Side-chain swaps in a nanobody against a Streptomyces acyl carrier protein

Target, a Streptomyces acyl carrier protein: MGKAYGVVADILVGKFQFTEGELSPGATLEEIDLDSLGRVEFALTLRESTGVPFGDDQITLDTTLGEIADAVEAAWGAGTAVAPR

Starting nanobody (the binder), numbered sequentially along the chain: QVQLQESGGGLVQAGGSLRLSCAASGNFIKLLRMGWYRQAPGKERELVASITSGGSTKYADSVKGRFTISRDNAKNTVYLQMNSLKPEDTAVYYCAAKVVSFGGGGGPTVSTGDYWGQGTQVTVSS

This is the structural model for those sequences.
């Protein structure tokens, strides 16, 4: 778990009023029970906080919080390897 | 645009061993969770084993202690070591991966998606 997991958790605790006990790297978006609007708002906030251009519905419900963090870190690494645009 | 290619299947006597391999290729950013599923004739596909990018594993109860999943992230490959094979393990075994990739078109959107191999036959004779 890199620092991207902290960003994911901070969004859920700070903007979506989850408690830390409700979150774990193995929990999926479906298991923490974000509603449809919450999922869209989460994707928007994640894009703003990380700079990773996730599509609105491009994180599947069975993706875990740890996997979302891994995806963010992987995208950061790919962006570092690619010339700025 | 991700391809998963299984190998290592075949015919084996009960009590024997096989090692399955699945290599990922194509245009992707990262492989997340990878795993093996199997489907016997007339049955639904079931999870056999999965492994996260960090190495955490899960197994079906029917294979615990006999099968071991592992991965080599440098080779983008997942393995299934199958020991003490039983006729009940006869099935087509499919590799699956959750993959981080760029979205379609010219845009740099990022997505997660699931990909599957074509399957490899494992047959265990008594």

All structures and binding effects here were computed, and none was tested by experiment.

The first variant combined p.Ile29Leu in the binder's CDR1 loop with p.Val110Trp in CDR3. Ile29 had rested on target Ala74, while Val110 had lain against target Val52, Pro53 and Phe54, with backbone hydrogen bonds to Pro53 and Gly55. Per the model, binding moved sharply downward relative to the starting design, which remained the parent sequence. No reliable pose emerged. Tryptophan may have been too bulky, but either swap could have been responsible.

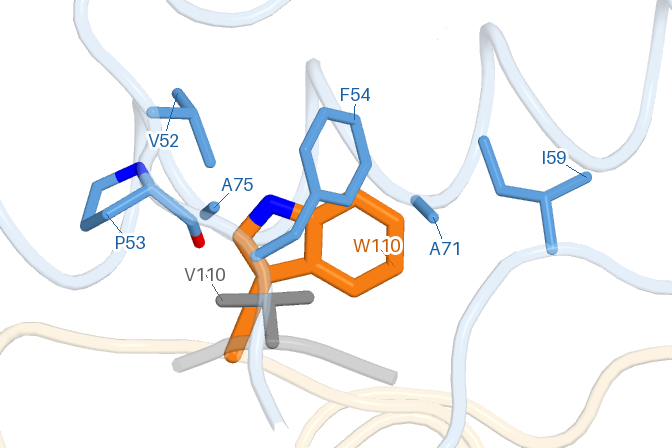
The p.Val110Trp swap near target Val52, Pro53 and Phe54, with the old side chain gray, the new one orange and target residues blue. Here and below, any dashes link polar atoms that lie close in one sampled model; only those that persist from model to model count as bonds in the text.

Next, p.Ile29Lys alone replaced the side chain touching target Ala74. Once it was made, the predicted interaction was severely undermined, and the complex could not be modeled with confidence. Alanine's methyl group offers a charge no partner, so this spot probably suited isoleucine better.

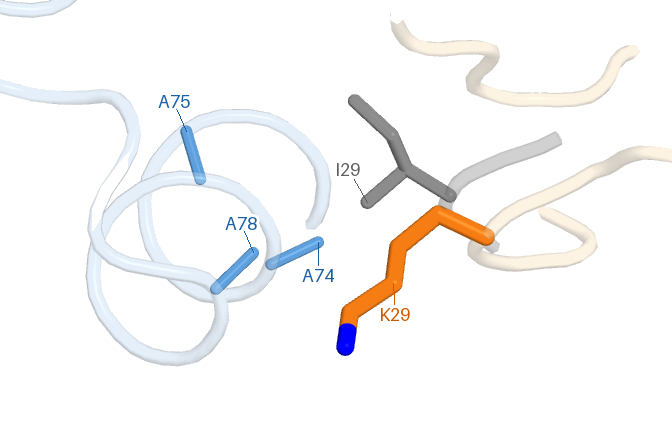
The p.Ile29Lys swap near target Ala74, Ala75 and Ala78.

In CDR3, p.Thr109Tyr changed a residue that had only grazed target Pro53 and Gly55. Taken on its own, it appeared binding-neutral in the model and was not kept. The tyrosine settled against Gly55, but binder Val110 lost its backbone hydrogen bond to that residue, so gain and loss may have canceled.

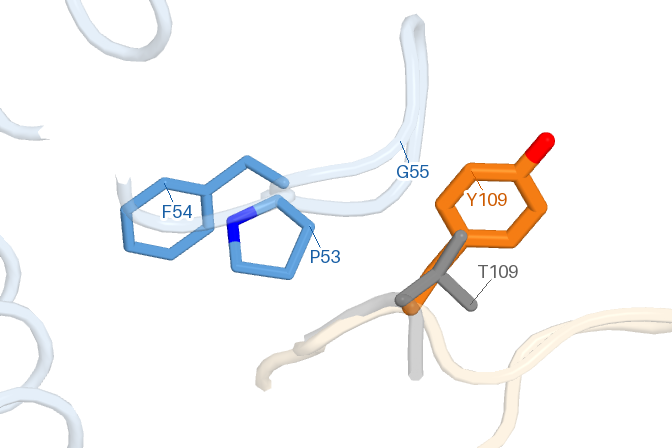
The p.Thr109Tyr swap beside target Pro53, Phe54 and Gly55.

The swap p.Thr112Ile removed a CDR3 threonine that had hydrogen-bonded to target Thr63 and the Thr60 backbone, with a backbone-to-backbone bond to Gln58. This variant was predicted to bind far better and became the parent sequence. Isoleucine kept the Gln58 bond and nestled among target Phe54, Ile59, Thr63, Ile68 and Ala71. Filling this largely hydrophobic pocket was apparently worth more than the hydroxyl's hydrogen bonding.

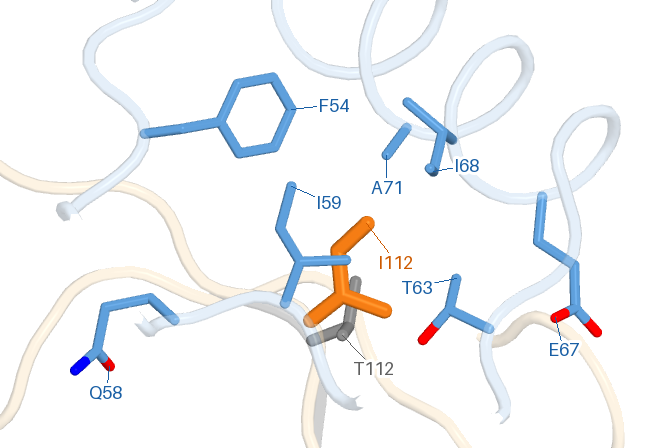
The p.Thr112Ile swap among target Phe54, Ile59, Thr63, Ile68 and Ala71.

Then came p.Pro108Gly together with p.Thr109Tyr. Pro108 had brushed target Pro53, and Thr109 by now rested on target Gly55. With both introduced, the computed affinity rose, and both entered the parent sequence. The contacts were essentially unchanged and did not explain the gain. Glycine's flexibility may have helped accommodate the tyrosine, but it was never tried alone.

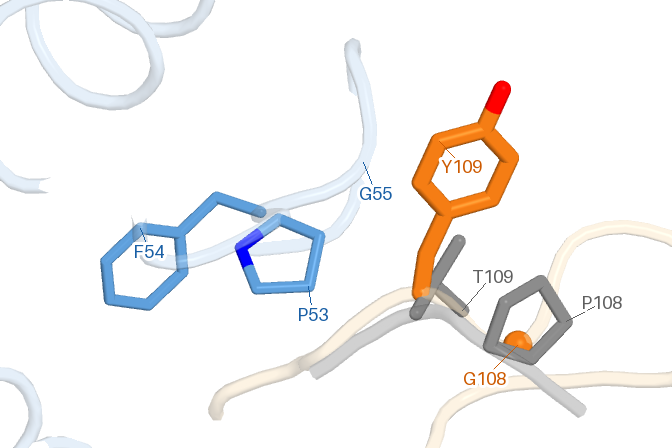
The p.Pro108Gly and p.Thr109Tyr swaps beside target Pro53, Phe54 and Gly55.

Another variant paired p.Ile29Trp, at the contact with target Ala74, with p.Asp114Tyr, which removed a negative CDR3 charge close to target Asp62. The modeled effect was a much weaker hold on the target. Trp29 lay on target Ala75 instead, and Tyr114 scarcely reached Asp62. Binder Lys98 stopped packing against target Asp62 and Thr63, and binder Ile112 lost a backbone bond it had formed with target Thr60. Either large ring could have displaced these neighbors.

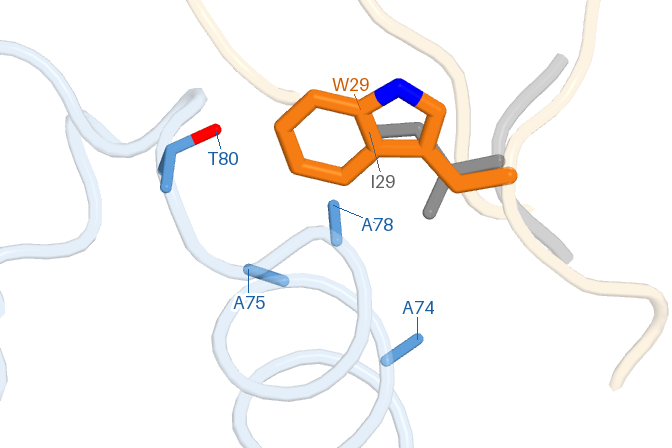
The p.Ile29Trp swap near target Ala74, Ala75, Ala78 and Thr80.

The swaps p.Lys98Val, p.Tyr109Arg and p.Val110Leu were made together in CDR3. Lys98 had formed a salt bridge with target Asp62 and a hydrogen bond with Thr60, Tyr109 had covered target Gly55, and Val110 had contacted target Val52 through Phe54. Modeled binding moved far downward from that of the parent sequence. Val98 and Arg109 hardly met the target, and Leu110 lost Val52. Binder Arg33 gained a salt bridge to Asp62, evidently too little compensation. Losing the lysine was a plausible cause, though not an isolated one.

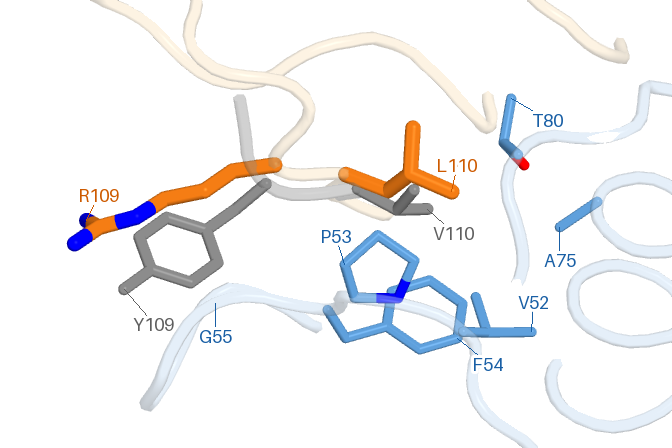
The p.Tyr109Arg and p.Val110Leu swaps near target Val52, Pro53, Phe54 and Gly55.

The single swap p.Asp114Lys reversed the charge facing target Asp62. Once it was in place, the computed interaction was greatly undermined. Lys114 did form a salt bridge with Asp62, but binder Lys98 lost its packing there, and binder Arg33 lost its bond to the Asp62 backbone and its packing against target Glu67. The extra positive charge probably competed with the basic residues already serving this acidic patch.

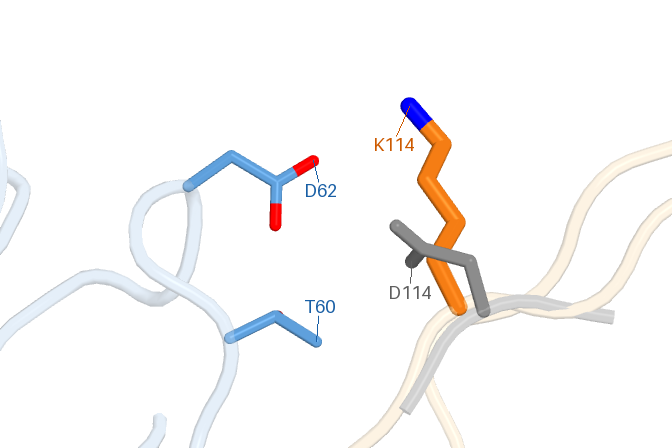
The p.Asp114Lys swap beside target Thr60 and Asp62.

The next variant carried p.Ser53Arg in CDR2 with p.Val100Lys and p.Ser111Thr in CDR3. In the starting complex, the old residues had respectively hydrogen-bonded to target Asp70, touched Ala71 and leaned on Gln58. Taken together, the swaps appeared to disfavor binding strongly in the model. Without a trustworthy pose, the cause stayed unclear, although long, charged side chains may have fitted poorly where small ones had sat.

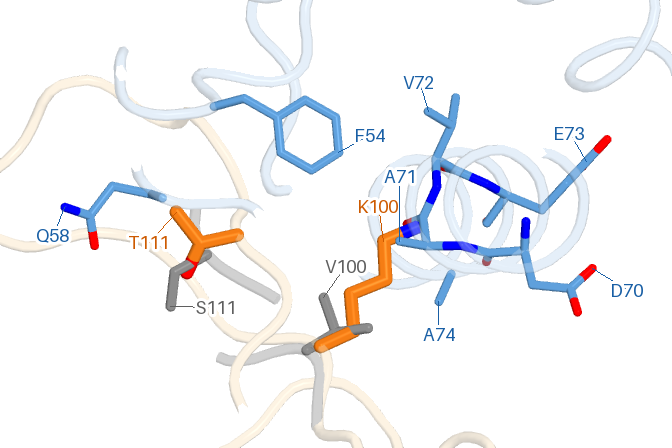
The p.Val100Lys and p.Ser111Thr swaps, overlaid on the parent sequence's pose, near target Gln58, Asp70, Ala71 and Ala74.

The pair p.Val110Leu and p.Ser111Asn enlarged the residues lying against target Val52 through Phe54 and against Gln58, respectively. This variant was predicted to bind worse. Asn111 still touched Gln58, but Leu110 lost its packing against Pro53 and its backbone bond to Gly55. Leucine may have shifted the pairing between the backbones, although the asparagine could have contributed.

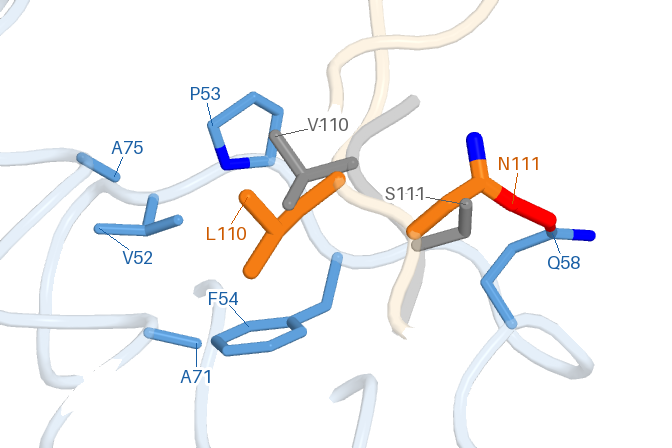
The p.Val110Leu and p.Ser111Asn swaps near target Val52, Pro53, Phe54 and Gln58.

The swap p.Lys98Tyr replaced the lysine bonded to target Thr60 and Asp62 and resting on Thr63. With it introduced, the predicted affinity fell steeply. Tyrosine lay against Thr60 and Asp62 and hydrogen-bonded to the latter, but the salt bridge was gone. A neutral ring was apparently a poor substitute for a flexible, positively charged side chain.

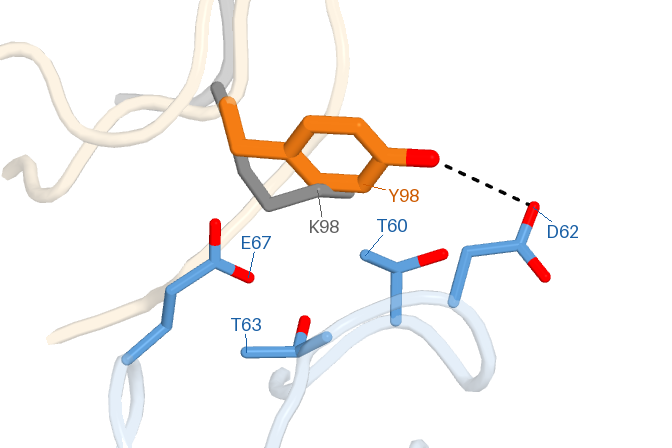
The p.Lys98Tyr swap near target Thr60, Asp62, Thr63 and Glu67.

A further variant joined p.Lys30Glu in CDR1 with p.Val100Thr and p.Asp114Ser. The old residues had sat by target Ala74, Ala71 and Asp62, respectively. In the prediction, these swaps weakened binding. Glu30 and Thr100 kept their alanine contacts, while Ser114 made little contact with Asp62. Despite some new packing elsewhere, binder Arg33 lost its bond to the Asp62 backbone, and binder Lys98 its packing on Asp62 and Thr63. That loosening may have outweighed any relief from charge repulsion.

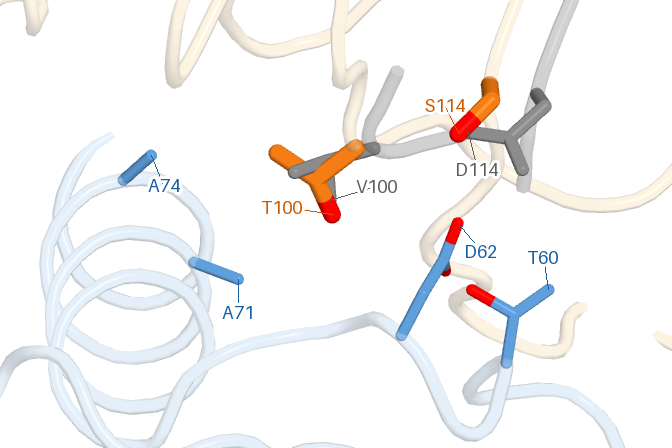
The p.Val100Thr and p.Asp114Ser swaps near target Thr60, Asp62, Ala71 and Ala74.

Next, p.Ile112Leu altered the residue in the hydrophobic pocket, and p.Gly113Asp its neighbor, which had skimmed target Thr60. Per the model, binding dropped far below that of the parent sequence. Leu112 retained only target Ala71 and lost the backbone bonds to Gln58 and Thr60, while Asp113 merely grazed Gln58. Leucine's shape, or another negative charge near an acidic surface, may have unseated the loop.

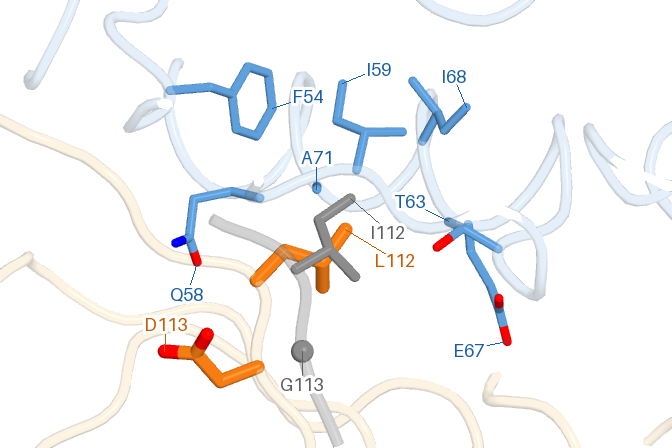
The p.Ile112Leu and p.Gly113Asp swaps near target Phe54, Gln58, Ile59, Ile68 and Ala71.

The swaps p.Gly106Tyr, p.Gly113Ser and p.Asp114Asn all lay in CDR3. Gly106 had made no lasting contact, Gly113 had skimmed target Thr60, and Asp114 had faced the like charge of target Asp62. Once they were made, the predicted interaction was strengthened, and all were carried into the parent sequence. Asn114 hydrogen-bonded to Asp62, and binder Lys98 gained a hydrogen bond to target Thr63 and packing against Glu67. Tyr106 and Ser113 added no evident contact. Trading repulsion for a hydrogen bond at similar size was a likely explanation, though no swap was tested separately.

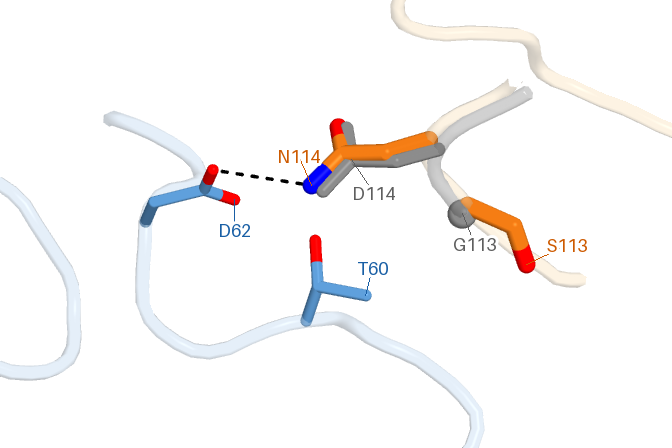
The p.Gly113Ser and p.Asp114Asn swaps beside target Thr60 and Asp62.

The swap p.Ile112Leu was then tried alone, replacing the isoleucine seated among target Phe54, Ile59, Thr63, Ile68 and Ala71. By itself, it appeared to disfavor binding heavily in the model. Leucine lost Phe54, Ile59 and the backbone bond to target Thr60. Since the two side chains are isomers, the pocket probably depended on isoleucine's branching close to the backbone as well as on hydrophobicity.

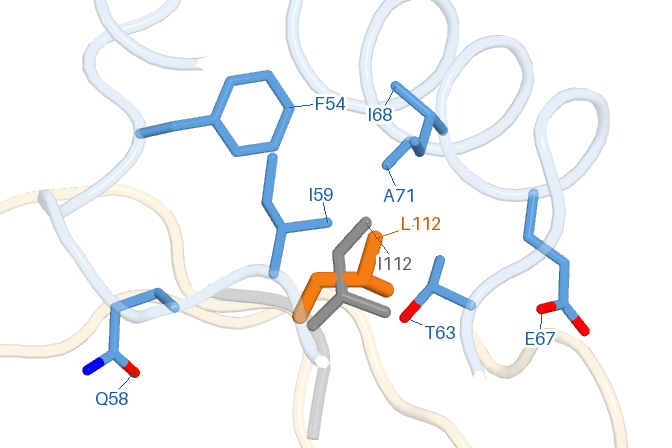
The p.Ile112Leu swap among target Phe54, Ile59, Thr63, Ile68 and Ala71.

Another variant combined p.Leu32Asp in CDR1 with p.Lys98Asn and p.Asn114Ser. Leu32 had rested on target Glu67, Lys98 had engaged target Thr60, Asp62, Thr63 and Glu67, and Asn114 had bonded to Asp62. It was predicted to bind far worse. Asp32 sat near the like charge of target Asp70, and the shorter Asn98 and Ser114 hardly reached their partners. Repulsion and lost bonds may both have contributed.

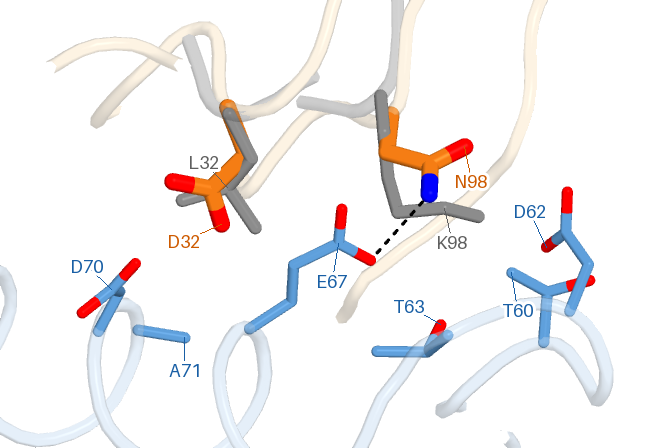
The p.Leu32Asp and p.Lys98Asn swaps near target Asp62, Thr63, Glu67 and Asp70.

The best design overall carried p.Gly106Tyr, p.Pro108Gly, p.Thr109Tyr, p.Thr112Ile, p.Gly113Ser and p.Asp114Asn. It had a confidently modeled interface and was predicted to bind far better than the starting design.

Its sequence was: QVQLQESGGGLVQAGGSLRLSCAASGNFIKLLRMGWYRQAPGKERELVASITSGGSTKYADSVKGRFTISRDNAKNTVYLQMNSLKPEDTAVYYCAAKVVSFGGGYGGYVSISNYWGQGTQVTVSS

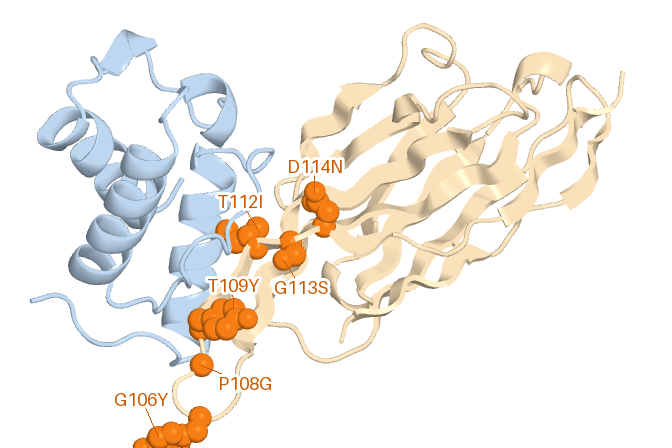
The final complex, with the target pale blue, the binder pale orange and side chains differing from the start as orange spheres.

The predictions favored isoleucine at binder position 112, filling the target pocket around Phe54, Ile59 and Ile68, over threonine or leucine. Nearby, they favored keeping Val110 and Ser111, with the binder's backbone paired to target Pro53, Gly55, Gln58 and Thr60. At the acidic patch of target Asp62 and Glu67, they favored binder Lys98 and Arg33, accompanied by a neutral hydrogen-bond donor, Asn114. Against target Ala71 and Ala74, they favored retaining the binder's hydrophobic Val100 and Ile29. Binder Tyr106, Gly108, Tyr109, Ser113 and Asn114 earned support only in combinations. The clearest things to avoid were lysine at binder positions 29 or 114, loss of the charge at 98, and leucine at 112. Larger residues at 110 and added acids near the target's own acids also looked unfavorable, though only alongside other swaps.